# Tuning a minibinder against a pyridoxamine 5'-phosphate oxidase family protein

The starting design is a 64-residue minibinder, a short strand and two helices, set against a pyridoxamine 5'-phosphate oxidase family protein from an Opitutaceae bacterium. Its strand pairs with a target strand, its first helix lies between the target's sheet and a target helix, and its second covers that helix. Every structure and outcome here is predicted by computer, and no binding has been measured.

Target sequence: MNENQIEKLHGLLKDFSTVMLVTMDDGESHARPMAVAHVDENTDLWLFTSRDSAKVREIKADTRVQVLGQEGWANCVVLAGHAQVVDDRAKIRELWKPALKAWFPDGAEDQNIMLLYIKGERAEYWDSTGMNRFSYLYQTIKAVATGTTPKIREGDQHGTVTLAQPVRAAVDPSI

Starting binder: LKIHLEDSPSKNPQHQYLSKMMQLVALVKDERVSKKDKLQVAAEAEKLYNEYEKEFGGKPLQPD

Modelled complex:
């Protein structure tokens, strides 16, 4: 894993004020825009959510999520990881910004506000201009679905980052 | 697998297509999606790609 790629990913993630959160509910995918509260230096994400939202129930049933970041036409990130629902009023106040009133008009004291903590495990990013990114994404989907190798351009324009490392897990030690 | 592609907040139609294709990238890479269902994701991506090509003809992405 390249430390330069982690710094690149962090820089891209910090540019997103809104992301799409992807969850799975019994074989049905759901995506919705979410307000970004904070991006940790280790690239983990904090998102604001509502206590009574369907996404909270879906995450409690299956914590695996993906986060899609897009800033205009230049920067794209797909982040896969696990989500945890966090009900911490001190943290909510700490991360609160006035712009979030568009999402939560009653402000930081709105008792319906909760946080999602997203621990990222893998990410893919595209950071370039003038390339046919749409075609590259389509070719990636085709390659993965058919078991072939996707085309990857090296360097700052495209990268894949592993954020959480599995430890020596080739054999189940309990057996 | 039921695929429901959500609109992003962007008013730019090229950005909408990009967002939806990214949603399909997320699904095809999701370990919960079976190999059979990944073929369904690829079919949806082809449909989206053909719609994009018809409307934009390979034009580069434009700023808002």
């Amino acid at each position: 894993m390249n430390e330069n790629q982690i710094e690149k990913l962090h820089g891209l993630l910090k540019d997103f004020s809104t992301v799409m959160l992807v969850t799975m509910d019994d074989g049905e995918s759901h995506a919705r825009p979410m307000a970004v509260a904070h991006v940790d230096e280790n690239t983990d994400l904090w998102l604001f959510t509502s206590r009574d939202s369907a996404k909270v129930r879906e995450i409690k049933a299956d914590t695996r999520v993906q986060v899609l970041g897009q800033e205009g036409w230049a920067n794209c990130v797909v982040l896969a990881g696990h989500a945890q629902v966090v009900d911490d009023r001190a943290k909510i106040r700490e991360l609160w910004k006035p712009a979030l009133k568009a999402w939560f008009p009653d402000g930081a004291e709105d008792q319906n506000i909760m946080l999602l903590y997203i621990k990222g495990e893998r990410a893919e990013y595209w950071d370039s201009t003038g390339m046919n990114r749409f075609s590259y994404l389509y070719q990636t989907i085709k390659a993965v679905a058919t078991g072939t190798t996707p085309k990857i351009r090296e360097g700052d324009q495209h990268g894949t980052v592993t954020l959480a490392q599995p430890v020596r897990a080739a054999v189940d030690p309990s057996i | 697998l039921k695929i429901h592609l959500e609109d992003s907040p962007s008013k730019n139609p090229q950005h909408q297509y990009l967002s939806k294709m990214m949603q399909l990238v997320a699904l095809v890479k999701d370990e919960r999606v079976s190999k059979k269902d990944k073929l369904q994701v690829a079919a949806e991506a082809e449909k989206l790609y053909n719609e994009y090509e018809k409307e934009f003809g390979g034009k580069p992405l434009q700023p808002d």

All swaps are in the binder. Each variant is built on and compared with the baseline, the best design so far.

## The edges of the interface

The first variant combines Lys29Tyr and Val33Arg. Lys29 ends the first helix with a salt bridge to target Glu124, while loop residue Val33 grazes target Met24. Predicted affinity decreases. The binder cannot be placed reliably, and neither swap can be singled out.

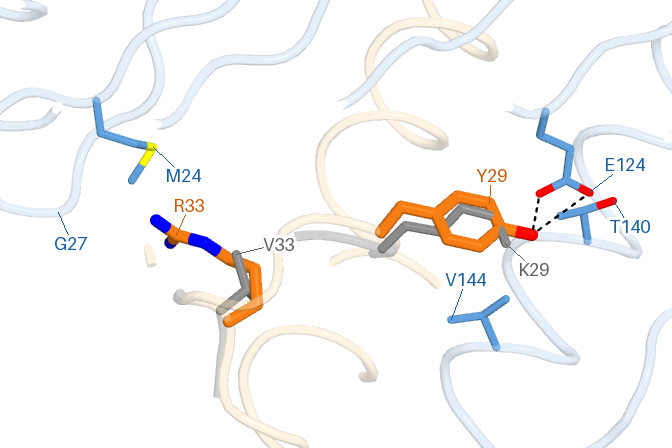
Lys29Tyr and Val33Arg near target Met24 and Glu124, with old side chains gray, new ones orange and target residues blue. In every panel, a dashed line is a polar contact in that particular model; some don't hold up in repeat predictions, and the text doesn't count them.

Leu1Met changes the N-terminal residue, which rests on target Met24. The prediction is about level, so Leu1 stays. Met1 only brushes target Met24, Gly27 and Ser29, and binder Lys2 loses backbone pairing, apparently at little net cost.

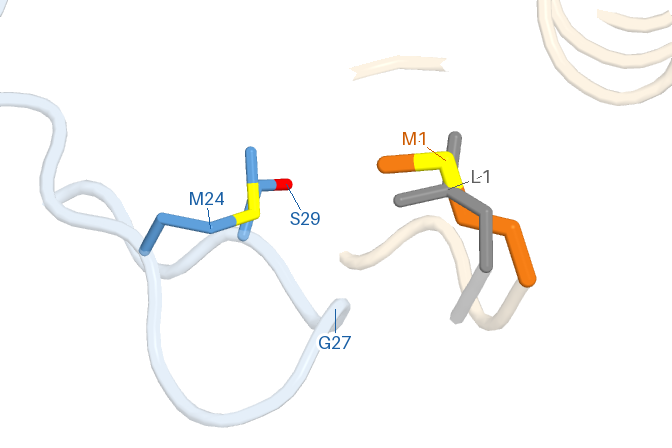
Leu1Met beside target Met24, Gly27 and Ser29.

Tyr17Met replaces a first-helix ring lying against target Phe134. Predicted affinity hardly moves, and the swap is left behind. Methionine reaches the same phenylalanine, suggesting that this contact needs nonpolar surface more than an aromatic ring.

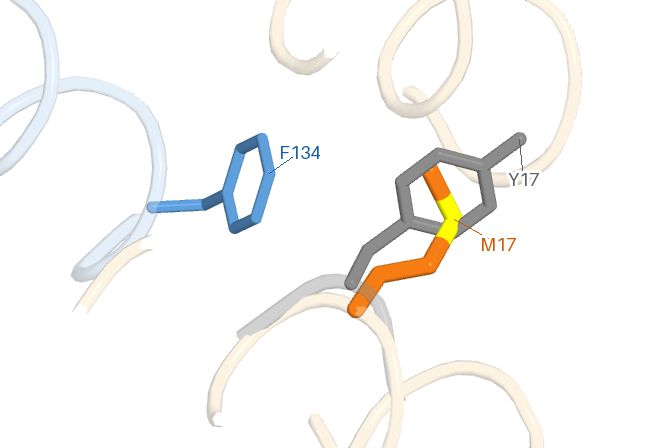
Tyr17Met with target Phe134.

Arg32Leu comes with Glu46Pro. In the loop between the helices, Arg32 touches target Met24, salt-bridges target Asp62 and hydrogen-bonds to the backbone of target Arg64. Glu46, in the second helix, meets target Tyr138. The modelled interface deteriorates sharply, leaving no dependable pose. Leucine cannot make arginine's polar bonds and proline disrupts helices, so either could be responsible.

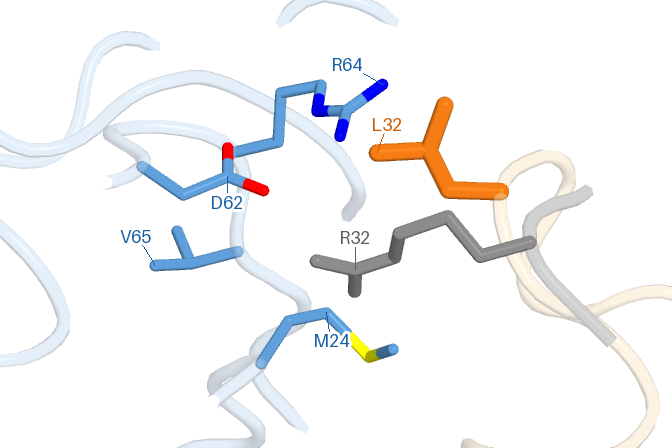
Arg32Leu among target Met24, Asp62 and Arg64.

Ile3Gln and Asp7Leu alter the strand and the following loop, where the old residues skim target Ser29 and Met20, respectively. This variant comes out far behind in the prediction. Its placement is uncertain, and such light original contacts do not explain the loss.

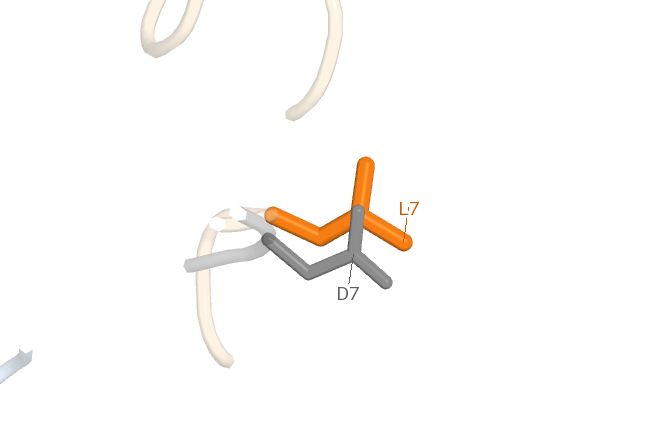
Asp7Leu laid onto the baseline's pose, with no target residue close enough to draw.

Lys29Leu plus Arg32Lys changes the salt-bridge partners of target Glu124 and Asp62. The pair is predicted to weaken binding greatly, and no trustworthy pose emerges. Keeping a positive charge at position 32 is not enough in this combination.

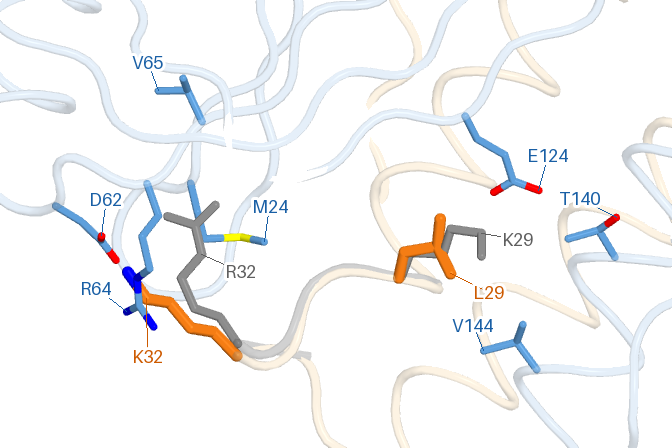
Lys29Leu and Arg32Lys laid onto the baseline's pose, near target Asp62, Arg64 and Glu124.

## The second helix and the turn leading into it

Val41Tyr enlarges a second-helix residue in marginal contact with target Ile141. Predicted affinity decreases, and the binder's position becomes unclear. The ring may not fit here, though there are no reliable contacts to confirm that.

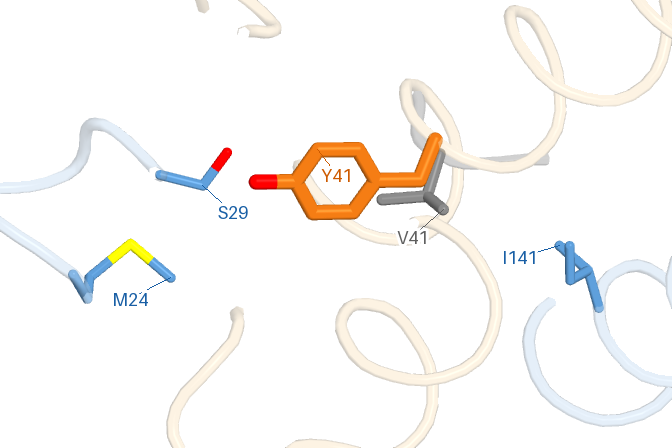
Val41Tyr laid onto the baseline's pose, with target Met24, Ser29 and Ile141.

Arg32Lys now appears alone, at the site touching target Met24, Asp62 and Arg64. It comes out behind in the prediction. Lysine finds no lasting contact, and the pose shifts, bringing the second helix onto target Met131 while the N-terminus loses contacts. Arginine's longer reach and branched hydrogen-bonding group probably matter beyond its charge.

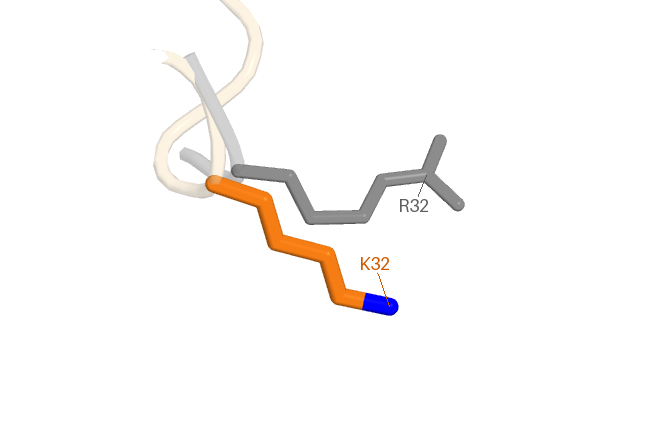
Arg32Lys with the old binder laid onto the new pose and no target residue close enough to draw.

Lys29Gly removes the side chain that pairs with target Glu124. Predicted binding is essentially unchanged, and the baseline keeps lysine. Glycine merely grazes target Arg122, so this salt bridge looks dispensable.

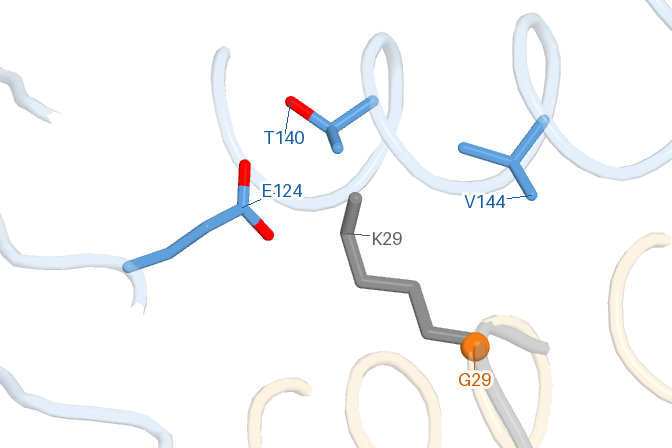
Lys29Gly near target Glu124, Thr140 and Val144.

Ala42Trp puts a large ring where the second helix lightly meets target Ile141 and Ala145. The variant finishes about even in the prediction and is not kept. Tryptophan hydrogen-bonds to target Tyr138 and spreads over target Lys142, Ala145 and Thr146, a reminder that added contact need not raise predicted affinity.

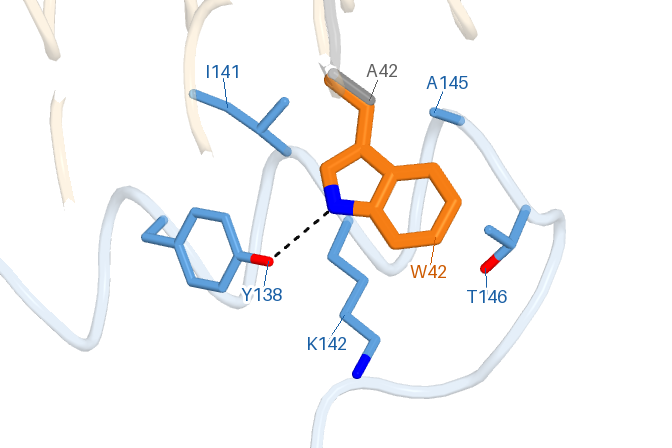
Ala42Trp with target Tyr138, Lys142, Ala145 and Thr146.

## Across the target's sheet

Ser8Met changes a residue in the loop after the strand, just within reach of target Met20. Predicted affinity increases, and Met8 joins the baseline. It lies against target Thr18 and Met20, while binder His4 gains backbone pairing with target Ser29. A longer nonpolar side chain plausibly settles this loop onto the sheet.

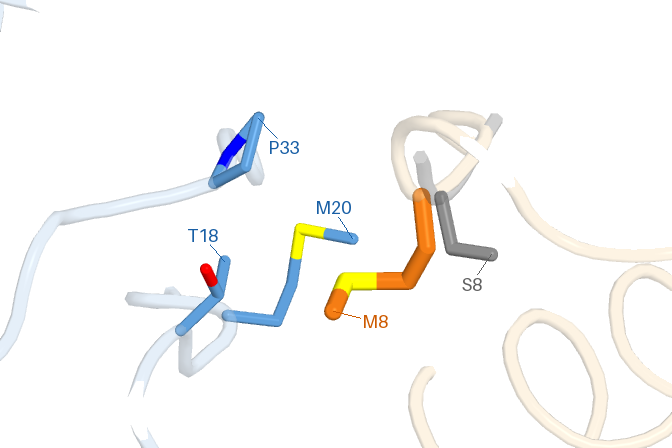
Ser8Met beside target Thr18, Met20 and Pro33.

Leu1Met returns alongside Val25Leu. Leu1 touches target Met24, and Val25, in the first helix, touches target Leu137 and Ile141. The modelled interface improves, and both swaps carry forward. Met1 keeps its partner, while Leu25 spans target Trp126 in the sheet and Ile141 in the helix. Since Leu1Met alone makes little difference on the starting design, leucine's extra reach at 25 is the likelier cause, although it is not tested separately.

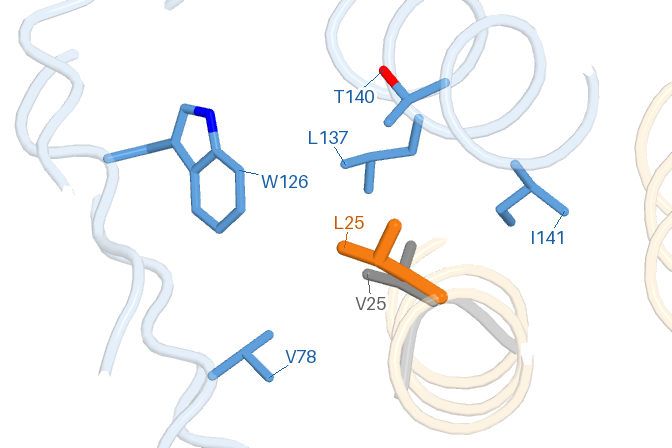
Val25Leu among target Trp126, Leu137 and Ile141.

Pro9Leu replaces a loop proline seated on target Thr18 and Pro33. It is predicted to weaken binding. Leucine contacts target Pro33 and Trp103, but binder Lys2 loses its backbone bond to target Ser29. Proline's rigidity may help hold the nearby strand in place.

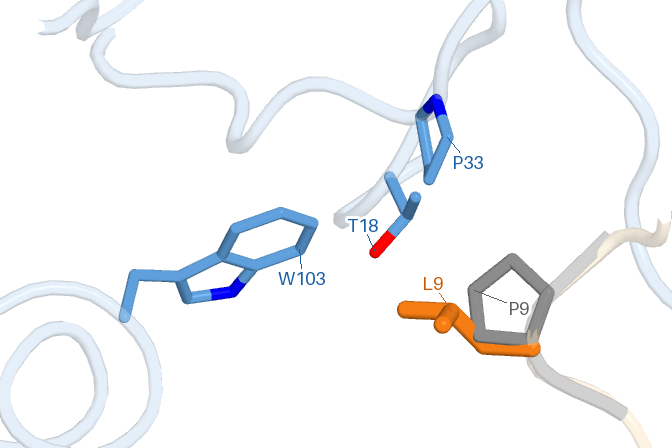
Pro9Leu with target Thr18, Pro33 and Trp103.

Met8Ser and Pro9Leu change that loop together. In this baseline Met8 leans on target Gln70, and Pro9 on target Thr18 and Pro33. Predicted affinity decreases steeply. Ser8 scarcely reaches target Met20, although Leu9 keeps proline's partners and adds target Trp103. The loss exceeds that of Pro9Leu alone, which supports a contribution from Met8.

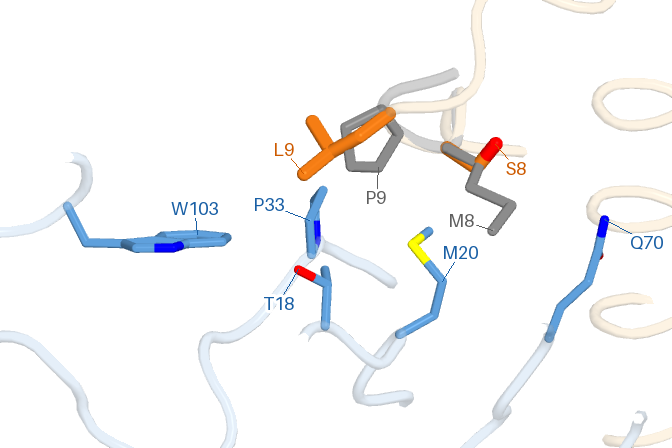
Met8Ser and Pro9Leu near target Thr18, Met20, Pro33 and Gln70.

## The target's helix and the binder's connecting loop

Val28Ile and Val41Met enlarge a valine in each helix. Val28 nestles against target Ile141, Val144 and Ala145, while Val41 brushes target Ile141. The variant falls far behind in the prediction. Both new residues keep the same partners, so the contacts offer no explanation, though crowding at either site is possible.

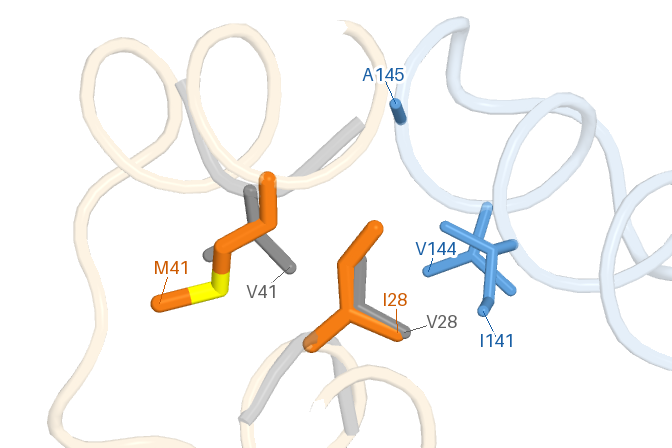
Val28Ile and Val41Met facing target Ile141, Val144 and Ala145.

Glu31Lys reverses the charge of a connecting-loop residue with no consistent target partner in this baseline. The modelled interface deteriorates markedly. Lysine finds no partner either, and contacts with target Ser29 and Trp73 are lost elsewhere. Glu31 salt-bridges target Arg64 in the starting design, so repulsion from nearby positive charge is a tentative explanation.

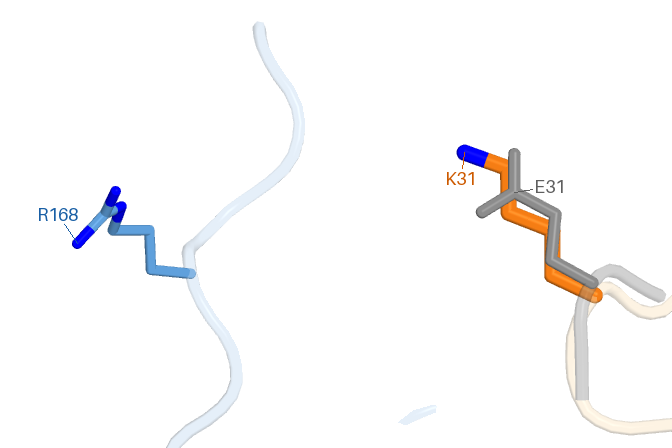
Glu31Lys with target Arg168.

## The strand's exit and the helical face

Glu6Gly strips a side chain, just past the binder's strand, that rests on target Met20 and Ala31. The swap is predicted to strengthen binding and enters the baseline. Glycine makes little contact itself, but binder His4 gains backbone hydrogen bonds to target Ser29 and Ala31. Its small size or flexibility probably lets the strands pair further.

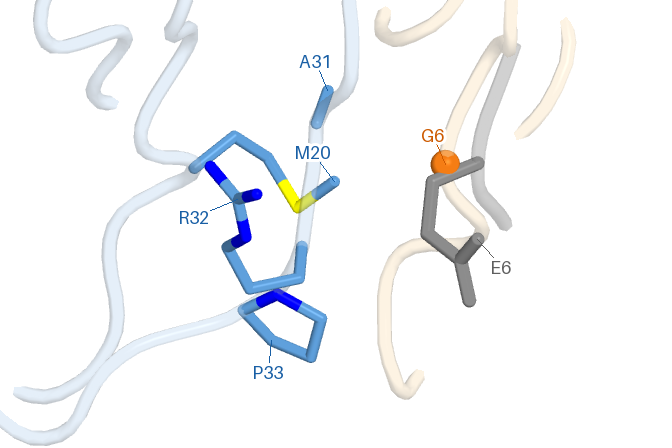
Glu6Gly beside target Met20, Ala31 and Pro33.

Gly6Trp places the largest side chain at that same lightly touching position by target Met20 and Ala31. Predicted affinity decreases greatly. Tryptophan covers both and hydrogen-bonds to the backbone of target Ala31, but binder Lys2 and His4 lose backbone bonds to target Gly27 and Ser29. Bulk here seems to cost strand pairing.

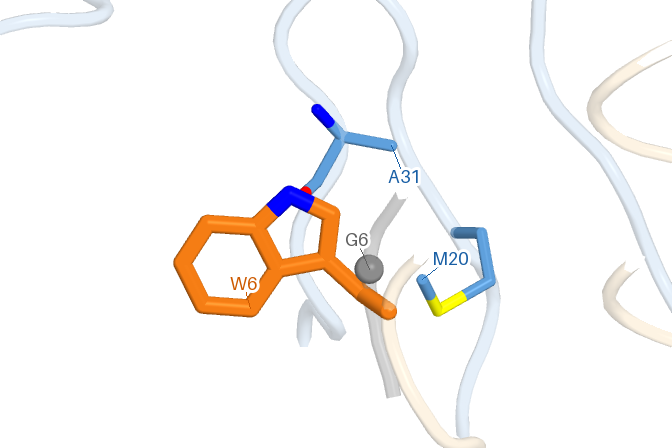
Gly6Trp with target Met20 and Ala31.

Ala42Pro changes the second-helix alanine that skims target Tyr138, Ile141, Lys142 and Ala145. It comes out far behind in the prediction. Proline touches target Lys142 and Ala145, while binder Met1, Ala26 and Lys38 lose contacts. Because tryptophan is tolerated here, a distorted helix is more likely than a lack of room.

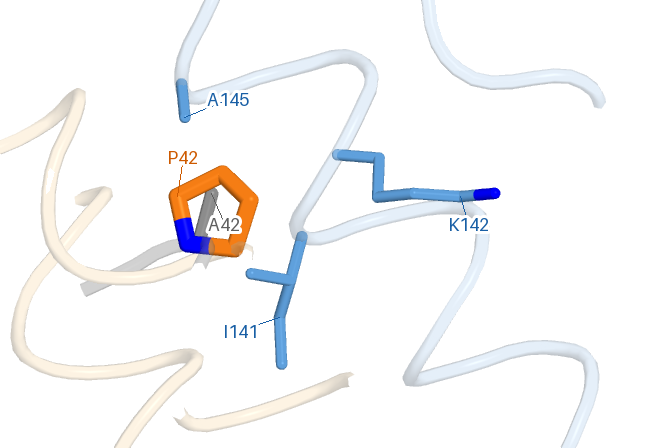
Ala42Pro against target Ile141, Lys142 and Ala145.

## The whole interface

The best design carries Leu1Met, Glu6Gly, Ser8Met and Val25Leu. It comes out far ahead of the start in the prediction, with a confidently modelled interface.

Final binder: MKIHLGDMPSKNPQHQYLSKMMQLLALVKDERVSKKDKLQVAAEAEKLYNEYEKEFGGKPLQPD

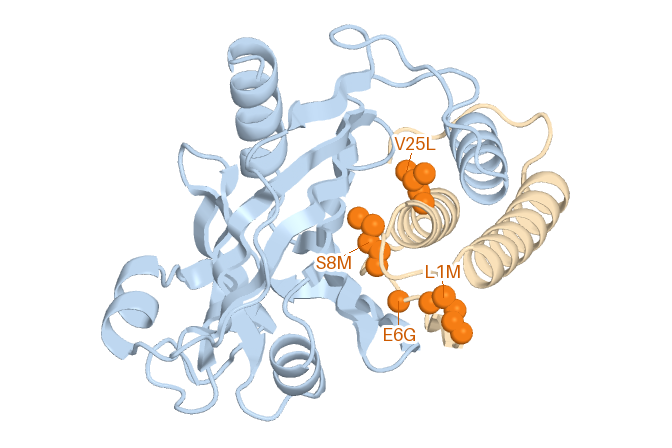
The final complex, with the target pale blue, the binder pale orange and side chains that differ from the start as orange spheres.

Against this target, the predictions favor a strand whose backbone at Lys2 and His4 pairs with target Gly27, Ser29 and Ala31, followed by glycine at 6, a long nonpolar methionine at 8 and proline at 9. Binder Met21, Leu25, Val28, Ala45 and Tyr49 supply a hydrophobic face for the target helix around Phe134, Tyr138 and Ile141, with Leu25 also reaching target Trp126. The connecting loop does best with arginine at 32, facing target Asp62, and glutamate at 31.

There is some latitude, with methionine tolerated at 1 and 17, glycine at 29 and tryptophan at 42. The predictions argue against bulk at 6, lysine at 31 or 32, tyrosine at 41, enlarging 28 and 41 together, and proline within the second helix.